# Editing a nanobody against a putative RNA methylase

The target is a putative RNA methylase from Peptostreptococcaceae, or possibly one domain of it.

Target sequence: MITNINSKDNEKLKYTRALLKSKNRNKESKFIIEGYRIVMLALECMANLDYVFINEEFENKKEHVKLLEDLDKKNTKIYKTTNKNFKELVDTENTQGIIGVVSFKKKN

Starting nanobody, numbered sequentially along the chain: DVQLQASGGGSVQAGGSLRLSCVASQNISNILAIGWYRQVPGSQRERVALIFLGAKFYAGSVEGRFTISRDNAKNSIYLQMNNLKPEDSAVYYCRAFDDKDYWGQGTQVTVSS

This is the structural model for those sequences.
């Protein structure tokens, strides 16, 4: 199930943007992964993948659609947002149009 | 081609401890996902512990009792298993996974009541 988020002020989008700062990642015990292969790896390795964001173009490739189907089978939340909003979640101009948020266990 | 050799299994009484070791034939320090999985006959393999991009992940049933660790200098992955329960009895497999998927041969852990 893909949930569309178009508002820049949406709480999930704001939360995810805040994770770009390492202070917030450490506080929340989360990190961001970017790209088709890395998100696929997280799913296949059964990392604690909380949710993904995709941009408007991510579904243009067949293998990308397959990954979304696999994420949905595992009940991973999928959020779709505008290209403009998505660019604020990544550090690069040449994004593959997907990021994931992963929860990790605090250092023991 | 990477070969993984798992060892350290055995029989132990409930409440006991075991330490599993997995030695790789080549340098695995750049592999993004390494972990331990277990399988009981008739079931699918389940993740027990994982190091993914430096972060550690555990199955809920083993959290607080098991610890995964990595020694890059020795090309080794470890699983310290404390306070073992009969439900932990299984074949344990180490795995290294990125572009290619490498599995160890498995090591049997048997926990008696």
């Amino acid at each position: 199930m893909i949930t569309n988020i178009n508002s820049k002020d949406n709480e999930k989008l704001k939360y995810t943007r805040a994770l770009l700062k390492s202070k917030n990642r450490n506080k929340e015990s989360k990190f961001i992964i970017e790209g088709y292969r890395i998100v696929m790896l997280a799913l296949e390795c059964m990392a604690n993948l909380d949710y993904v964001f995709i941009n408007e173009e991510f579904e243009n490739k067949k293998e990308h659609v397959k990954l979304l189907e696999d994420l949905d089978k595992k009940n991973t939340k999928i959020y779709k947002t505008t290209n403009k909003n998505f660019k604020e979640l990544v550090d690069t101009e040449n994004t593959q149009g997907i990021i994931g948020v992963v929860s990790f266990k605090k250092k023991n | 081609d990477v070969q993984l050799q798992a060892s350290g299994g055995g029989s132990v009484q409930a409440g006991g401890s075991l330490r599993l070791s997995c030695v790789a034939s080549q340098n695995i320090s750049n592999i993004l996902a390494i972990g331990w999985y277990r399988q009981v006959p008739g079931s699918q393999r389940e993740r027990v512990a994982l190091i993914f991009l430096g972060a550690k992940f555990y199955a809920g049933s083993v959290e607080g009792r098991f610890t995964i660790s990595r020694d890059n200098a020795k090309n080794s992955i470890y699983l310290q298993m404390n306070n073992l329960k009969p439900e932990d009895s299984a074949v344990y497999y180490c795995r290294a996974f990125d572009d290619k998927d490498y599995w160890g041969q498995g090591t049997q852990v048997t926990v008696s009541s």

Every structure and every effect on binding described here comes from computer prediction, not from measurement.

1. The first mutant, p.Leu53Ile/p.Phe57Val, leaves predicted binding about the same. Both positions are in the binder's CDR2 loop. Ile53 settles against target Ile38, which the leucine only grazed. Phe57 spreads across target Phe31, Ala47, Asn48, Val102 and Phe104, while the smaller valine keeps only Asn48. Binder Phe52 picks up target Phe31, so gains and losses may cancel. The starting sequence remains the working design.

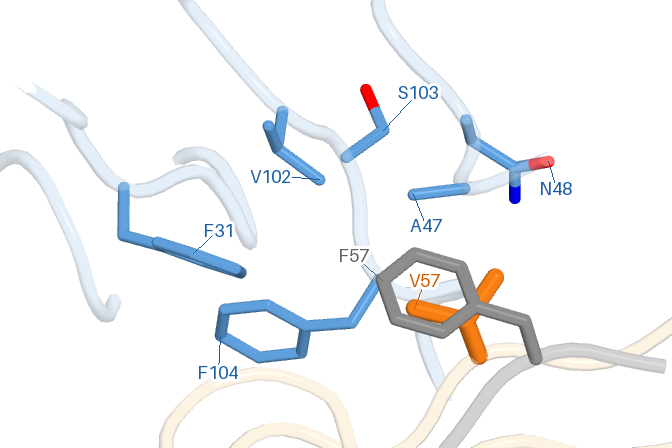
The p.Phe57Val edit near target Phe31, Ala47, Asn48 and Phe104, with the old side chain in gray, the new one in orange and target residues in blue. Throughout, dashed lines are the polar contacts of just the one model drawn; only those that persist from model to model count as bonds in the text.

2. With p.Phe52Leu/p.Leu53Ile, computed binding goes down. In the working design, the Phe52 ring in CDR2 rests on Leu41 and Ala42 of a target helix and on Ala47 in the loop beyond. The mutant cannot be placed reliably on the target, so it has no new contacts to compare, and both edits are dropped.

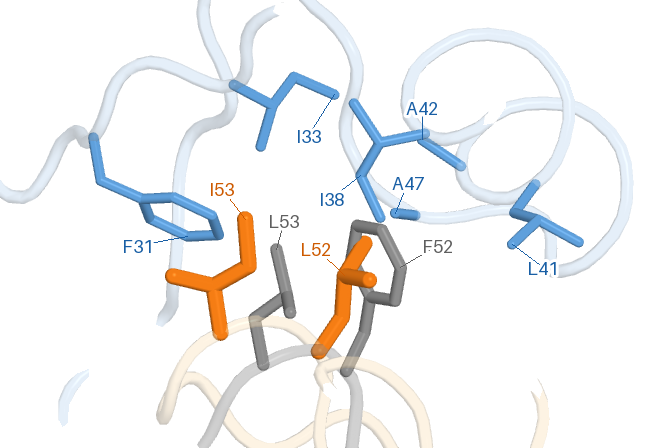
The p.Phe52Leu/p.Leu53Ile edits beside target Phe31, Ile38, Leu41, Ala42 and Ala47.

3. The pair p.Phe52Val/p.Arg95Gly is predicted to impair binding. Valine is much shorter than the ring it replaces, and glycine removes a CDR3 side chain that brushes target Glu44 and Cys45. No dependable binding arrangement emerges, and either edit could be responsible.

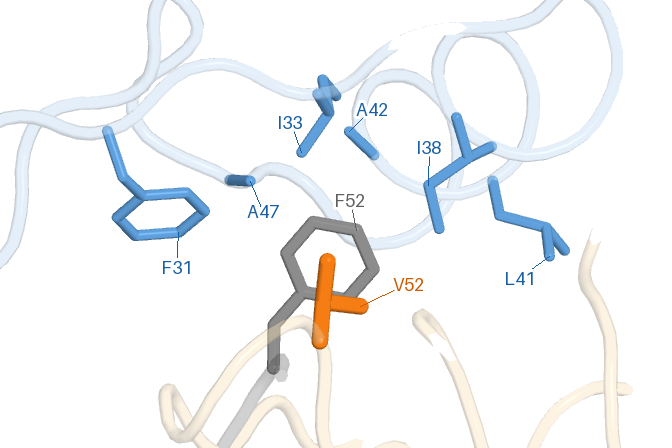
The p.Phe52Val edit with target Ile38, Leu41, Ala42 and Ala47.

4. On its own, p.Phe52Leu ranks lower. The placement is again uncertain, showing that this edit is enough to unsettle the starting design. Leucine is still hydrophobic, but in this setting it may not replace the ring's contact with target Leu41, Ala42 and Ala47.

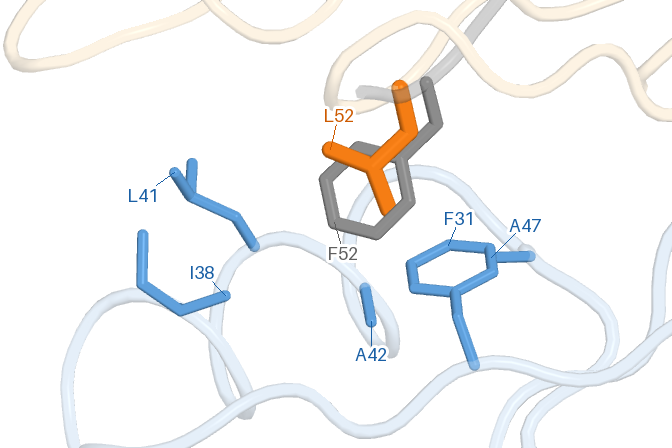
The p.Phe52Leu edit facing target Leu41, Ala42 and Ala47.

5. Next, p.Leu53Ile/p.Gly54Phe brings a predicted gain. Gly54 has no side chain and no lasting contact, whereas Phe54 lies against target Phe31 and Phe104. Ile53 and Phe52 of the binder also meet target Phe31 as Phe57 lets go of it, and binder Ala33 gains target Leu41. Covering the aromatic patch with nonpolar side chains plausibly helps, though the two edits share the credit. This becomes the working design.

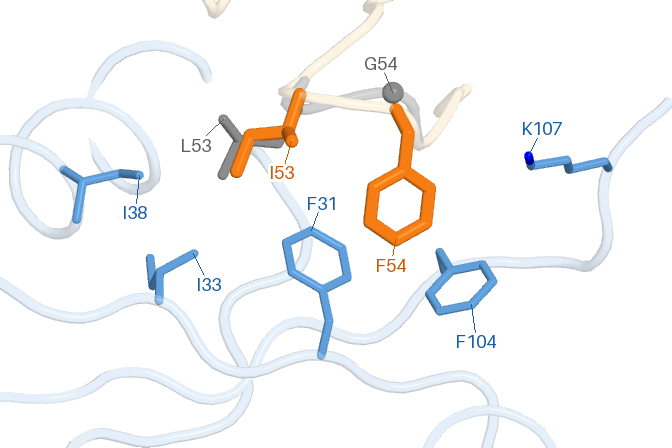
The p.Leu53Ile/p.Gly54Phe edits near target Phe31, Ile33, Ile38 and Phe104.

6. Predicted affinity holds roughly steady with p.Arg95His/p.Asp99Arg, both in CDR3. His95 makes no regular contact, and reversing the charge at 99 breaks a salt bridge to target Arg37, leaving the new arginine just within reach of target Thr92. The binder also shifts. Its framework Arg47 trades a hydrogen bond to the backbone of target Met46 for a salt bridge to Glu44, which may compensate. Neither edit is kept.

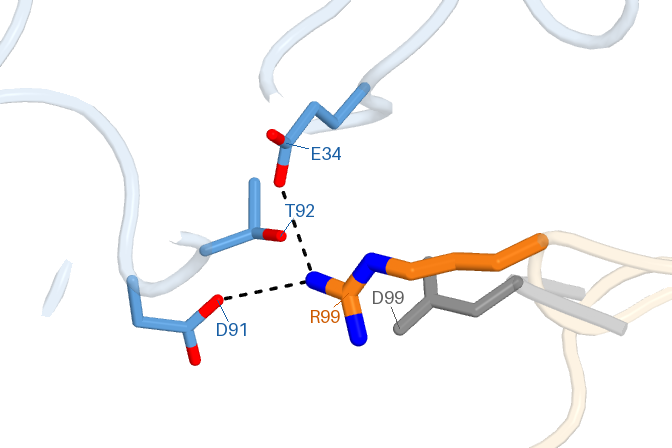
The p.Asp99Arg edit near target Glu34, Asp91 and Thr92, with the old binder laid onto the new pose.

7. The single edit p.Phe54Leu gives a predicted loss. Leucine fails to hold the phenylalanine's contacts with target Phe31 and Phe104. This suggests that covering the patch matters, and that hydrophobicity alone does not guarantee a fit. Phe54 stays.

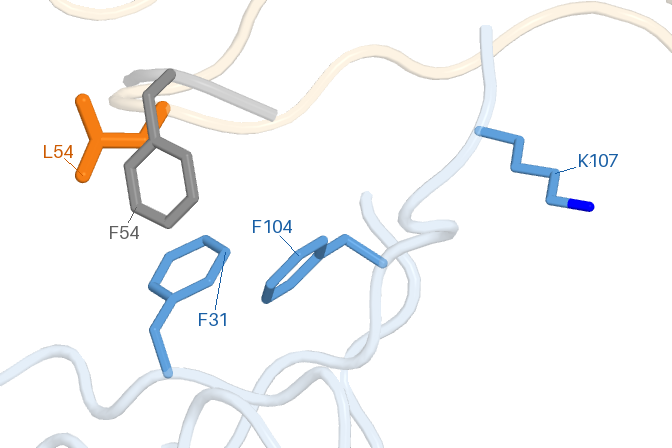
The p.Phe54Leu edit opposite target Phe31 and Phe104.

8. The mutant p.Leu50Phe/p.Asp99Met ranks about level with the working design and is set aside. In CDR2, Phe50 keeps the leucine's contact with target Cys45 but loses Ala47. Uncharged Met99 only skims target Arg37. The salt bridge from position 99 has now been removed in two mutants without an evident net cost, so it appears dispensable.

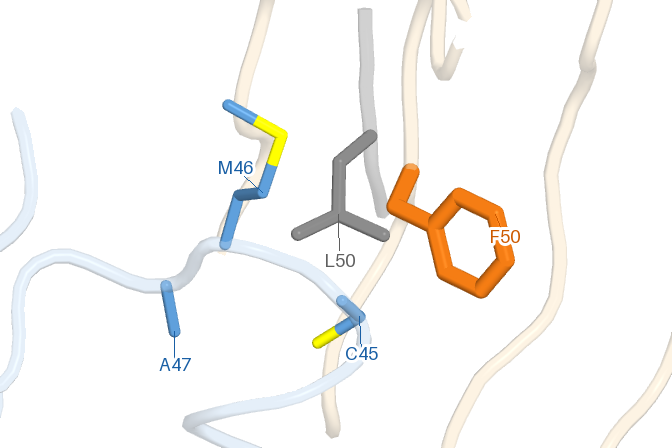
The p.Leu50Phe edit next to target Cys45, Met46 and Ala47.

9. Computed binding falls sharply with p.Ala33Ser/p.Phe52Val. Ala33, in the binder's CDR1, sits against target Leu41 and Cys45, while Phe52 by now spans target Phe31, Ile33, Leu41, Ala42, Cys45 and Ala47. Adding a hydroxyl and removing a ring could both weaken this nonpolar contact, but the mutant has no trustworthy placement to check that against.

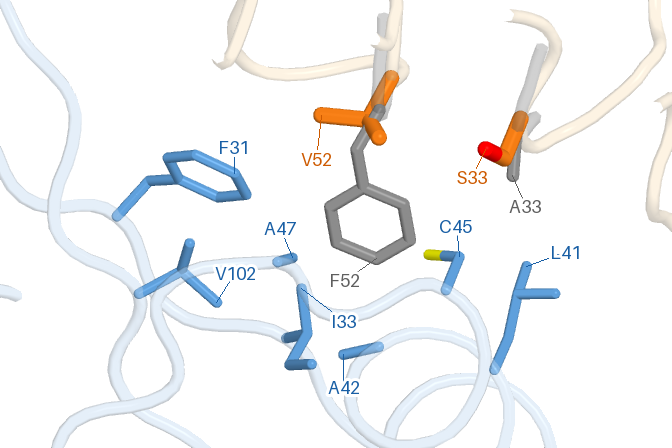
The p.Ala33Ser/p.Phe52Val edits among target Phe31, Leu41, Ala42 and Cys45, with the mutant laid onto the earlier design's pose.

10. For p.Leu32Tyr/p.Ile53Ala, predicted affinity decreases. In CDR1, Tyr32 keeps the leucine's contact with target Ile38 but loses Leu41, while Ala53 still reaches target Phe31. Binder Ala33 comes away from target Leu41 and Cys45, and Phe52 also loses Cys45, although Phe97 picks it up. The bulkier tyrosine may fit the helix poorly, but the smaller residue at 53 could contribute too.

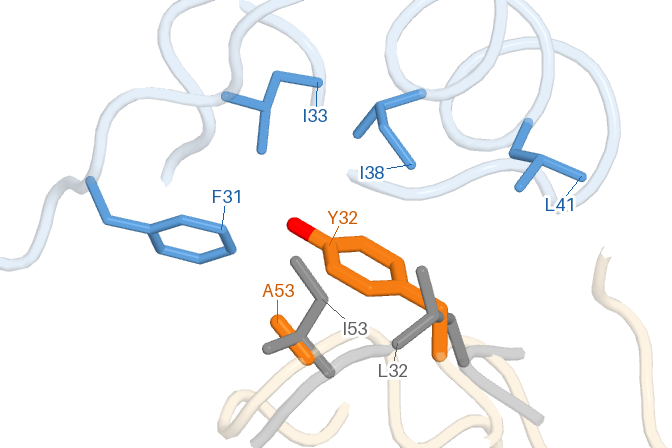
The p.Leu32Tyr/p.Ile53Ala edits with target Phe31, Ile33, Ile38 and Leu41.

11. The CDR2 pair p.Phe57Trp/p.Tyr58Val ranks far lower. Phe57 lies against target Ala47, Asn48, Val102 and Phe104, whereas Tyr58 has no consistent target contact. Tryptophan may be too large here, or the tyrosine may support the binder's own structure. With the mutant's position on the target unresolved, both remain guesses.

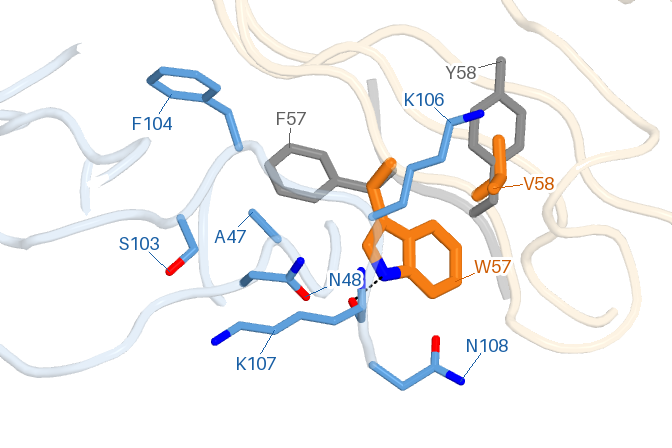
The p.Phe57Trp/p.Tyr58Val edits near target Ala47, Asn48 and Phe104.

12. Combining p.Phe52Leu/p.Phe54Ile produces a large predicted loss. It removes the CDR2 rings that together cover target Phe31, Phe104 and much of the helix face, and no convincing complex is found. Since Leu52 alone unsettled the starting design, the loss cannot be pinned on Ile54.

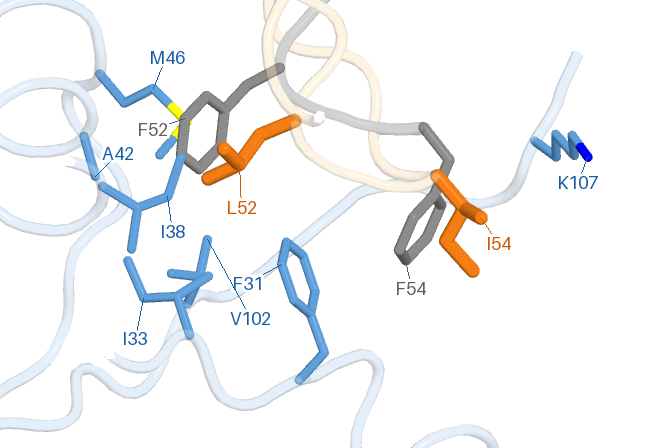
The p.Phe52Leu/p.Phe54Ile edits around target Phe31, Ile33, Ile38 and Ala42.

13. The mutant p.Leu32Gln/p.Phe97Leu is predicted to improve binding. Leu32 offers only nonpolar contact with target Ile38 and Leu41, but Gln32 hydrogen-bonds to the backbone of target Ile32, on a strand, while touching Ile33 and Ile38. In CDR3, Leu97 meets target Arg37, Ile38 and Leu41, where the ring met Leu41 and Glu44. The whole binder shifts: its Ala33 leaves the helix, its Leu50 reaches target Leu41, and its Arg47 again swaps the Met46 hydrogen bond for a salt bridge to Glu44. Similar changes brought no predicted gain in mutant 6, so the contacts made by 32 and 97 may be the difference. Both edits enter the working design.

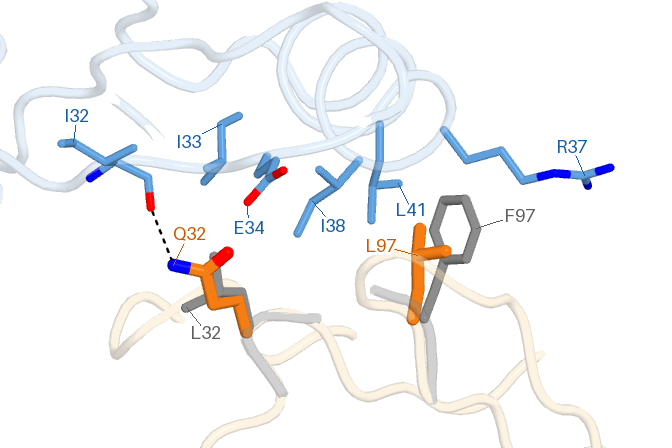
The p.Leu32Gln/p.Phe97Leu edits by target Ile32, Ile33, Arg37, Ile38 and Leu41, with the old binder laid onto the new pose.

14. With p.Arg95Met/p.Leu97Asp, predicted affinity decreases steeply. Arg95 only brushes target Leu41, but Leu97 is well seated against target Arg37, Ile38 and Leu41. A charged aspartate probably suits this largely nonpolar site badly, even with an arginine nearby. That is tentative, because the edits come together and the mutant cannot be placed with confidence.

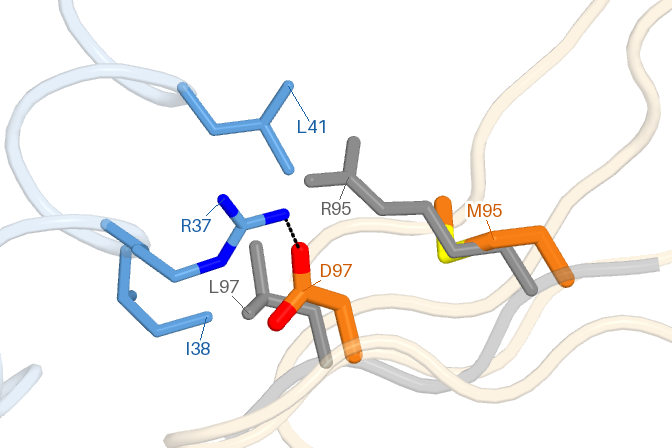
The p.Arg95Met/p.Leu97Asp edits beside target Arg37, Ile38 and Leu41.

15. Applied to the current working design, p.Phe52Leu gives a large predicted gain. The ring touches target Ile33, Ile38, Ala42 and Ala47, while leucine sits against Phe31, Ile33 and Ala42. Binder Ala55 gains target Phe31, and the hydrogen bond from Gln32 moves to the backbone of target Glu34. The same edit ranked lower in mutant 4, but the binder has since changed and shifted, and the smaller side chain may now let CDR2 nestle closer to the strand. Leu52 is carried forward.

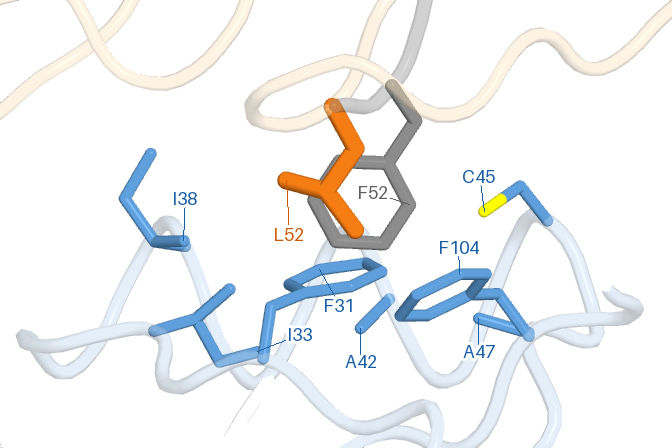
The p.Phe52Leu edit among target Phe31, Ile33, Ile38, Ala42 and Ala47.

16. The pair p.Asn30Gly/p.Phe54Pro is predicted to impair binding severely. Position 30, in CDR1, has no stable target contact before or after, and Pro54 still touches target Phe31 and Phe104. Binder Ile53 loses target Ile33, which hardly explains so large a drop. Glycine loosens a backbone and proline constrains it, so altered loop shape is a possible cause.

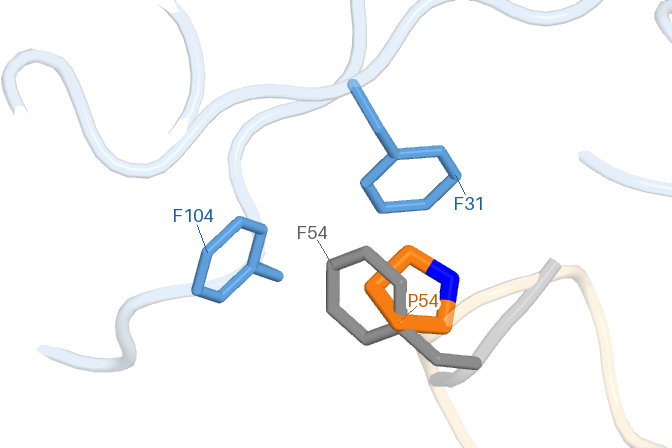
The p.Phe54Pro edit against target Phe31 and Phe104.

17. Computed binding is essentially unchanged by p.Phe54Val. Valine keeps the contacts with target Phe31 and Phe104 that leucine lost in an earlier working design. In this setting, reaching the patch seems to matter more than being aromatic. The working design keeps Phe54.

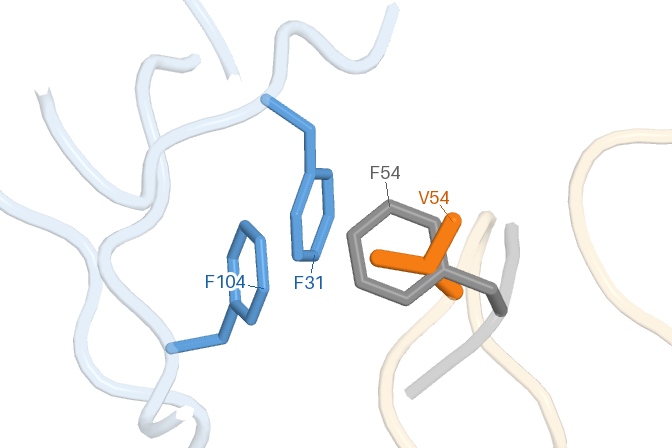
The p.Phe54Val edit with target Phe31 and Phe104.

The best design overall is mutant 15, which carries p.Leu32Gln/p.Phe52Leu/p.Leu53Ile/p.Gly54Phe/p.Phe97Leu. It ranks far above the starting nanobody, and its interface is predicted with confidence.

Final sequence: DVQLQASGGGSVQAGGSLRLSCVASQNISNIQAIGWYRQVPGSQRERVALILIFAKFYAGSVEGRFTISRDNAKNSIYLQMNNLKPEDSAVYYCRALDDKDYWGQGTQVTVSS

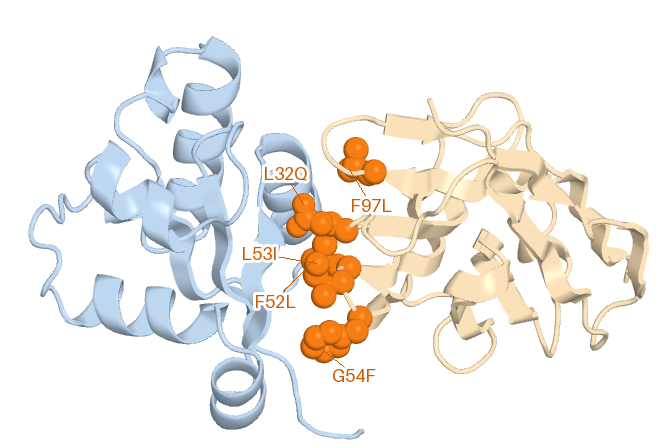
The whole final complex, with the target in pale blue, the binder in pale orange and the side chains that differ from the start as orange spheres.

For this target, the predictions favor a nonpolar CDR2 spread across the strand and helix. Binder Leu52, Ile53, Phe54 and Ala55 gather around target Phe31, with Leu52 and Ile53 also reaching Ile33, and Phe54 reaching Phe104. Valine serves about as well at 54. Along the helix, binder Leu50 covers target Leu41 and Cys45, Phe57 covers Cys45 and the nearby Ala47, and Leu97 covers Arg37 and Ile38.

Polar side chains fit where they have a partner. Binder Gln32 hydrogen-bonds to the backbone of target Glu34, Arg47 forms a salt bridge and a backbone hydrogen bond with target Glu44, and Asp101 pairs with target Arg37.

The predictions argue against leucine at binder position 54, at least in the design where it was tried. They also caution against Tyr32, Ser33, Val52, Pro54, Trp57 and Asp97 in the binder, though each was tested only alongside another edit. The favored size at 52 depends on the rest of the binder: phenylalanine in the starting arrangement, and leucine once the other edits are in place and the binder has shifted.